The target is acyl carrier protein from Pseudomonas.

Target sequence: MDKADISSRIKEIIANKVGVPEGDVSEKSRFIDDLGADSLDLVELMMAVEDEFETVITDDEAESIKTVGQAIDLIFTKAR

Starting nanobody, numbered sequentially along the chain: QVQLVESGGSLVQPGGSLRLSCAASGRTDSILLMGWFRQAPGKEREFVAAITLRWGITNYADSAKGRFTLSRDNTKNTVYLQMNSLKPDDTAVYYCAALTVYGGRPSEGGYDYWGQGTQVTVSS

Folding the sequences together gives this model.
Amino acid sequence: MDKADISSRIKEIIANKVGVPEGDVSEKSRFIDDLGADSLDLVELMMAVEDEFETVITDDEAESIKTVGQAIDLIFTKAR
Amino acid sequence: QVQLVESGGSLVQPGGSLRLSCAASGRTDSILLMGWFRQAPGKEREFVAAITLRWGITNYADSAKGRFTLSRDNTKNTVYLQMNSLKPDDTAVYYCAALTVYGGRPSEGGYDYWGQGTQVTVSS
Repeated sequence: MDKADISSRIKEIIANKVGVPEGDVSEKSRFIDDLGADSLDLVELMMAVEDEFETVITDDEAESIKTVGQAIDLIFTKAR
Repeated sequence: QVQLVESGGSLVQPGGSLRLSCAASGRTDSILLMGWFRQAPGKEREFVAAITLRWGITNYADSAKGRFTLSRDNTKNTVYLQMNSLKPDDTAVYYCAALTVYGGRPSEGGYDYWGQGTQVTVSS
């Protein structure tokens, strides 16, 4: 499924950039509160996601993203 | 090529509030992240708060959570640090810093531009 592919790819990027095992990343995980991402991590993560899916994430879109699942949903909407 | 100018540092009583500003100029379109650090006499500089300018996402040191709020203006060239419930331990020089893009990637080594600092003193 396209969403399943997006989920897997996003979780891999998050694990890499934040420095956690991929198995510790769930759709309910909050980037800051649960995964411990600092501001540099977030910059690198967002740019890596934009590069991977060849898209641009606007600031309005980014404000709505607190969890991994929200990021997956946004990319699914944009990356068809 | 980026200049950062802090303002708003002052003497304030414990429990008081203070708002710091940092205005960026020059190649401001290259700035990905702006943040605040502070350094008390005899101590190492420590992280306080940062905001991703493009996305508006904020991150705070534990010592700042619940008391300090970082925001940006509509132009994304100025950031503000609202400091409430100030304590003597907050006394320090506060520095604005910026992380910029170089060659399409974040600069290596972290924040690459720094302001001169603004003194915050919390004293009875």

All structures and binding effects here come from computation, not experiment.

In the event of P106T, affinity for the target will probably decrease. In the parent, the best design so far, Pro106 of CDR3 rests against target Met47. With threonine, the binder has no reliable modelled pose, perhaps because the loop needs proline's rigid ring.

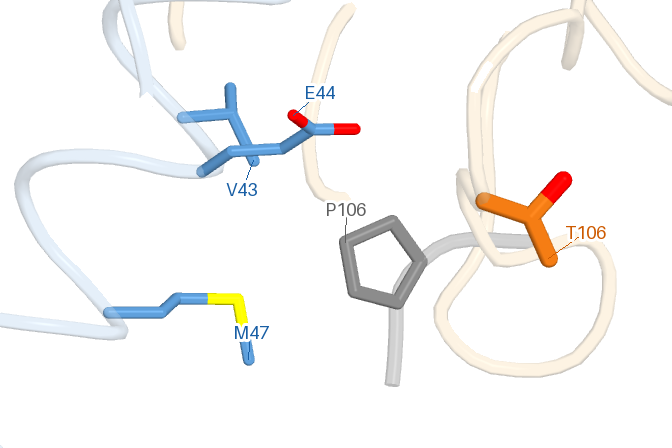
P106T overlaid on the parent's pose, with the old side chain in gray, the new one in orange, and target Val43, Glu44 and Met47 in blue. Throughout, dashed lines are the polar contacts of just the one model drawn; a bond that most other predictions lack is treated as absent in the text.

Now, when it comes to L33T, predicted binding gets worse. Leu33 in CDR1 lies against target Ser39 and Val43, while the variant cannot be placed with confidence. Threonine is shorter and more polar, so it may cover the valine poorly.

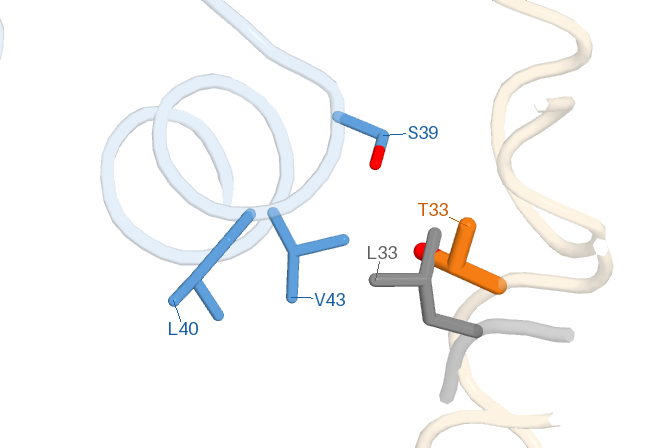
L33T beside target Ser39, Leu40 and Val43.

The short version for R54Y: likely worse binding. Arg54 in CDR2 forms a salt bridge with target Glu50. Tyrosine has no positive charge to offer, which may be why the variant's pose is uncertain. The starting design remains the parent.

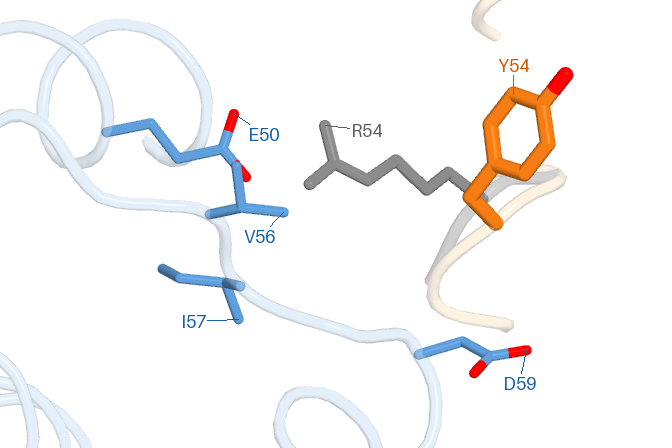
R54Y overlaid on the parent's pose, near target Glu50, Val56, Ile57 and Asp59.

Carrying Y102T, the nanobody is probably a stronger binder than the parent. Neither tyrosine nor threonine holds a steady target contact at this CDR3 position, so the contacts do not explain the gain. The mutation is kept.

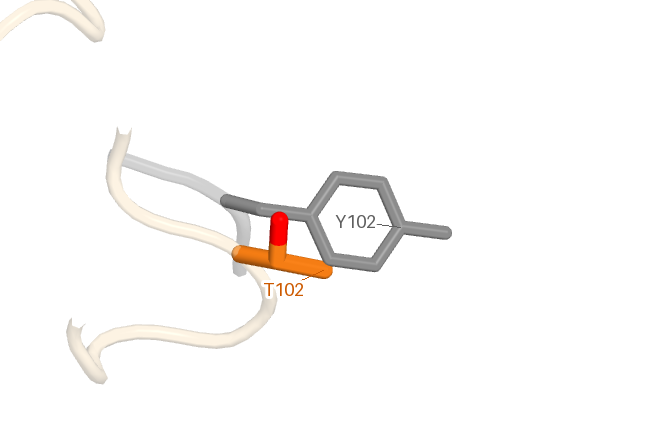
Y102T, with no target residue close enough to draw.

With N59F, affinity will probably increase. Asn59 in CDR2 touches only target Asp38, whereas phenylalanine spreads across target Ile32, Asp38, Ser39 and Leu42. The ring plausibly buries nonpolar surface that the small amide leaves exposed. Elsewhere, binder Leu99 meets target Leu40, and binder Tyr111 gains a hydrogen bond to target Ser39. This variant becomes the parent.

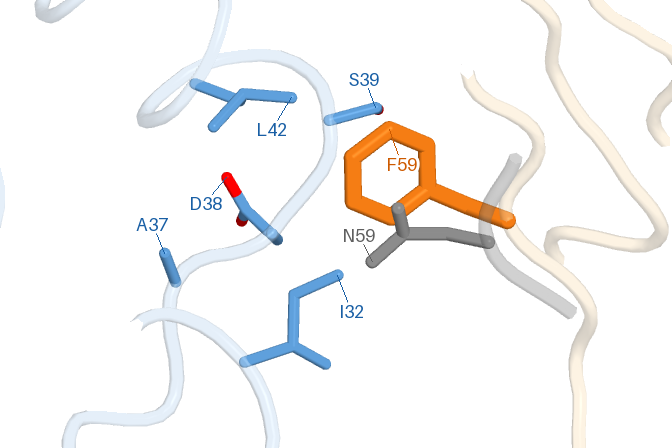
N59F among target Ile32, Ala37, Asp38, Ser39 and Leu42.

When it comes to R54T, predicted binding gets far worse. In this parent, Arg54 both pairs with target Glu50 and hydrogen-bonds to the backbone of target Ile57. Short, neutral threonine presumably cannot do both jobs, and no dependable pose emerges. Arg54 stays.

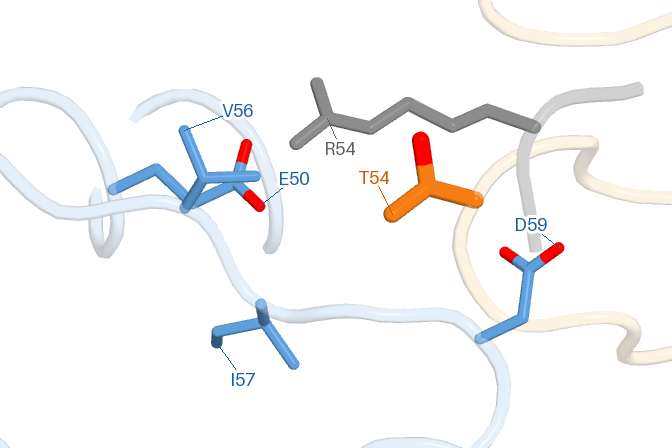
R54T near target Glu50, Val56, Ile57 and Asp59.

The short version for L32R: likely better binding. Leu32 in CDR1 sits against target Val43 and Met47. Arginine still leans on Met47, hydrogen-bonds to its backbone and adds salt bridges to target Glu50 and Asp51. A long side chain with a positive tip seems suited to this border between nonpolar and acidic surface.

The pose also shifts, so the gain need not come from charge. Binder Leu33 moves from target Ser39 and Val43 to Met47, binder Thr52 and Arg54 pick up target Val43 and Val56 respectively, and binder Ile57 leaves target Leu42. L32R is carried forward.

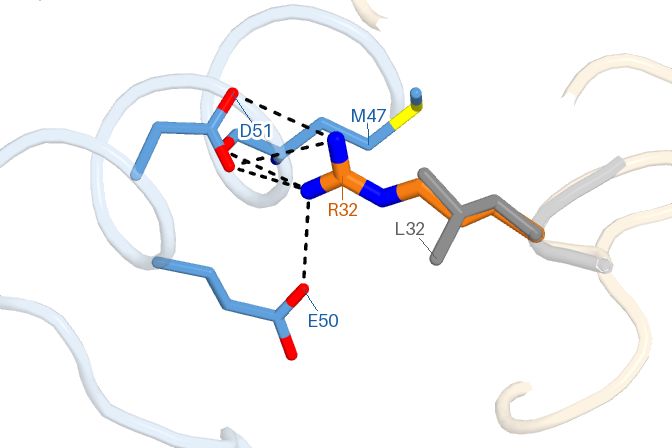
L32R with the old binder laid onto the new pose, beside target Met47, Glu50 and Asp51.

Carrying F59N, the nanobody is probably a much weaker binder than the parent. Phe59 by now covers target Leu40 and Val43, and restoring asparagine leaves the pose unresolved. This supports the idea that the position needs nonpolar bulk, and Phe59 is retained.

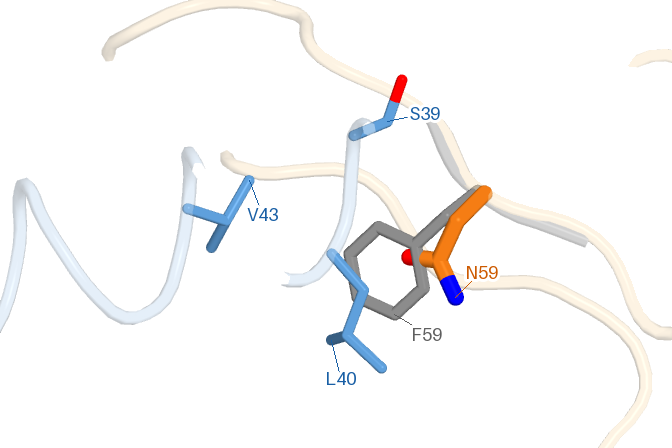
F59N overlaid on the parent's pose, near target Ser39, Leu40 and Val43.

In the event of P106S, affinity will probably fall sharply. Pro106 now nestles against target Leu40 and Glu44, but serine keeps no lasting contact. As with threonine, a small polar residue may give up both packing and loop rigidity. The parent is unchanged.

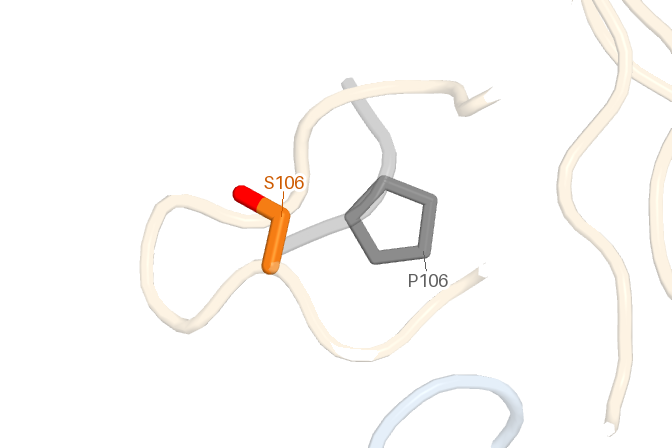
P106S with the old binder laid onto the new pose and no target residue close enough to draw.

As for R54Y on the current parent, predicted binding gets far worse. Arg54 bridges to target Glu50 and lies along target Val56 and Thr58, while tyrosine again yields no trustworthy pose. Neither a large nor a small neutral residue replaces it, suggesting that its charge matters, and it stays.

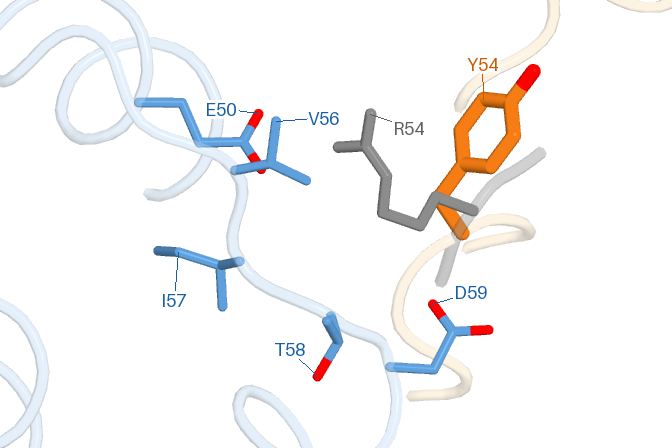
R54Y beside target Glu50, Val56, Ile57, Thr58 and Asp59.

The short version for R32E: likely no change in binding. Arginine's contacts with target Met47, Glu50 and Asp51 disappear, and glutamate only grazes target Val43. The pose shifts again: binder Leu33 returns from target Met47 to Ser39 and Val43, binder Trp55 gains packing on target Ile57, and binder Thr52 and Arg54 let go of target Val43 and Val56.

The rearrangement may offset the losses. Since reversing the charge is tolerated, the salt bridges of Arg32 do not look essential, though the parent keeps it.

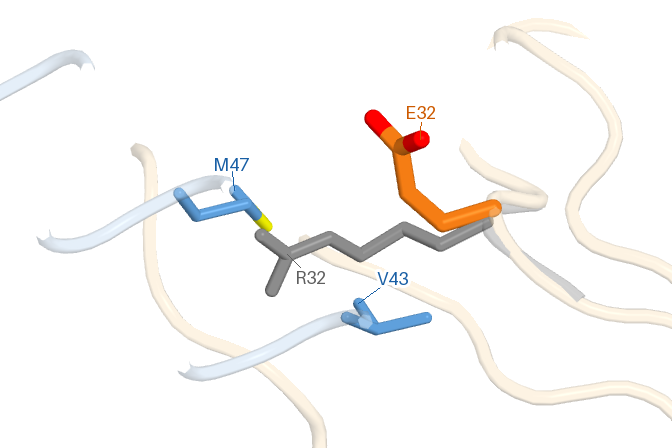
R32E with the old binder laid onto the new pose, near target Val43 and Met47.

Carrying P106K, the nanobody probably binds far more weakly than the parent. Lysine could in principle pair with target Glu44, but proline's contacts with that residue and target Leu40 give way to an uncertain pose. Proline's shape appears to matter more than a complementary charge, and it remains.

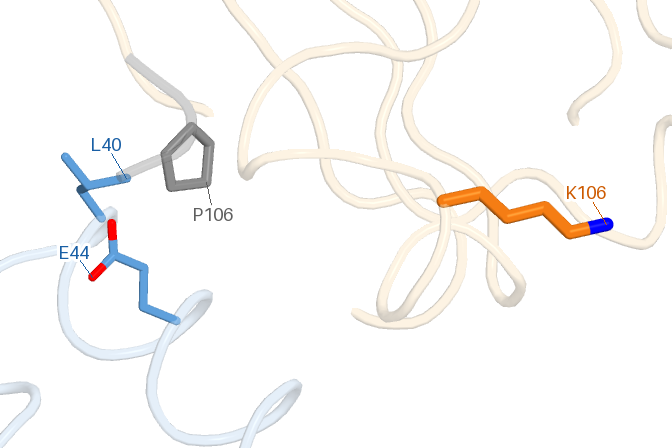
P106K overlaid on the parent's pose, beside target Leu40 and Glu44.

With S107I, affinity will probably stay put. Both serine and isoleucine touch target Leu40 from this CDR3 position, so the extra bulk seems to add little. Binder Phe59 gains target Ser39, while binder Trp55 loses target Ala62. The mutation is not adopted.

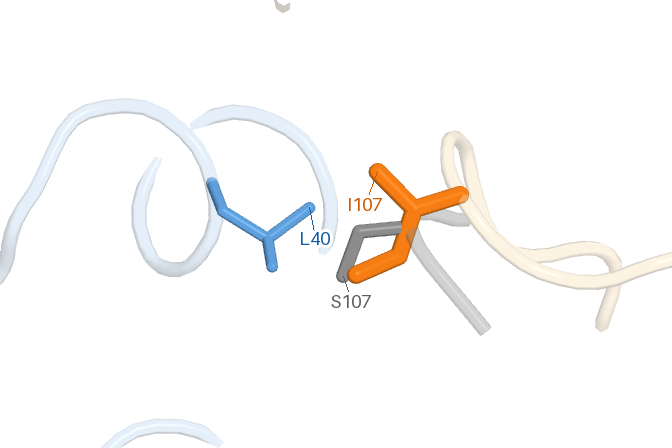
S107I next to target Leu40.

Now, when it comes to T52S, predicted binding gets better. Thr52 in CDR2 presses on target Val43, which serine only brushes, and binder Ile57 gains a contact with target Ser39. Removing a methyl group may let the loop settle, though the contacts give no firm explanation. T52S joins the parent.

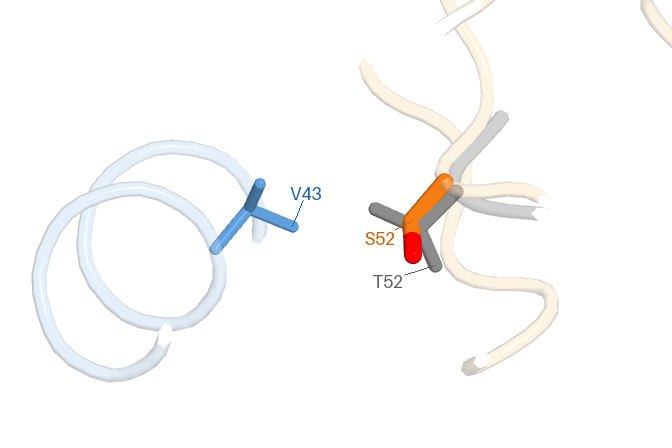
T52S next to target Val43.

The short version for R105L: likely better binding. Arg105 in CDR3 hardly reaches target Glu44, whereas leucine settles on target Met47, a good match for a nonpolar side chain.

Binder Leu33 adds target Val43, binder Pro106 adds target Met47, and the backbone of binder Ser107 hydrogen-bonds to target Glu44. These gains apparently outweigh the loss of packing by binder Thr102 on target Asp51 and by binder Ser107 on target Leu40. R105L is kept.

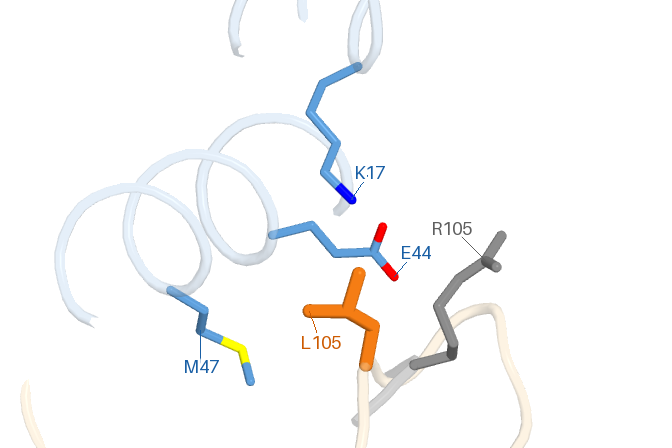
R105L near target Lys17, Glu44 and Met47.

Carrying W55Y, the nanobody is probably a much weaker binder than the parent. Trp55 in CDR2 contacts target Val43, Met46, Met47, Glu50, Asp59 and Ala62, and hydrogen-bonds to the backbone of target Ile57. Tyrosine keeps that bond, adds one to target Glu50 and picks up packing on target Ile57 and Thr58, but loses Val43 and Met47.

Binder Ser52 and Leu105 gain packing on target Val43 and Glu44 respectively. None of this seems to replace the nonpolar reach of the larger ring, and Trp55 stays.

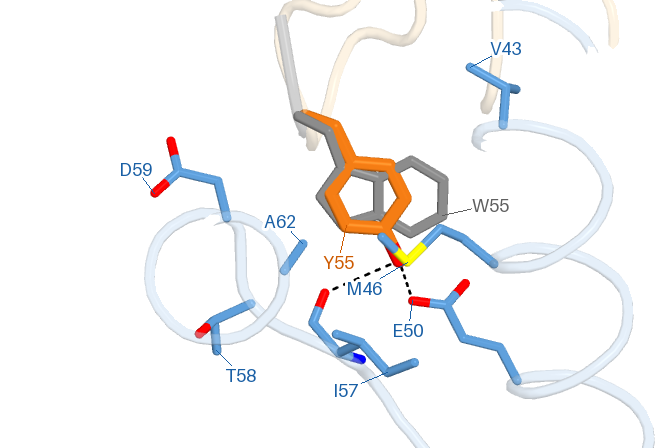
W55Y among target Val43, Met46, Glu50, Ile57, Thr58, Asp59 and Ala62.

The best design overall carries L32R+T52S+N59F+Y102T+R105L. It is predicted to bind far better than the start, and its interface is modelled with confidence.

Final sequence: QVQLVESGGSLVQPGGSLRLSCAASGRTDSIRLMGWFRQAPGKEREFVAAISLRWGITFYADSAKGRFTLSRDNTKNTVYLQMNSLKPDDTAVYYCAALTVTGGLPSEGGYDYWGQGTQVTVSS

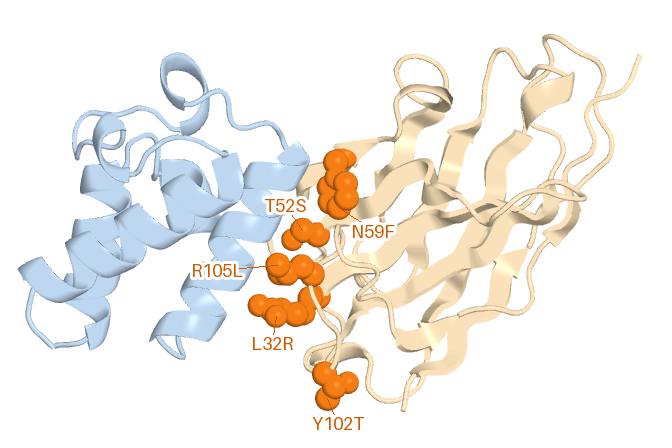
The final complex, with the target in pale blue, the binder in pale orange and the mutated side chains as orange spheres.

The predictions favor a binder that covers target Leu40, Val43, Met46 and Met47 with nonpolar side chains. On this nanobody, that means tryptophan at 55, phenylalanine at 59, leucines at 33 and 105, and proline at 106. They also favor arginine at binder position 54, paired with target Glu50, along with serine at binder position 52 and, for unclear reasons, threonine at 102. Binder position 32 accepts arginine or glutamate in different poses, and 107 accepts serine or isoleucine.

The binder changes to avoid, by the same predictions, are removing the charge at 54, shrinking the ring at 55, replacing Pro106, and placing small polar residues at 33 or 59.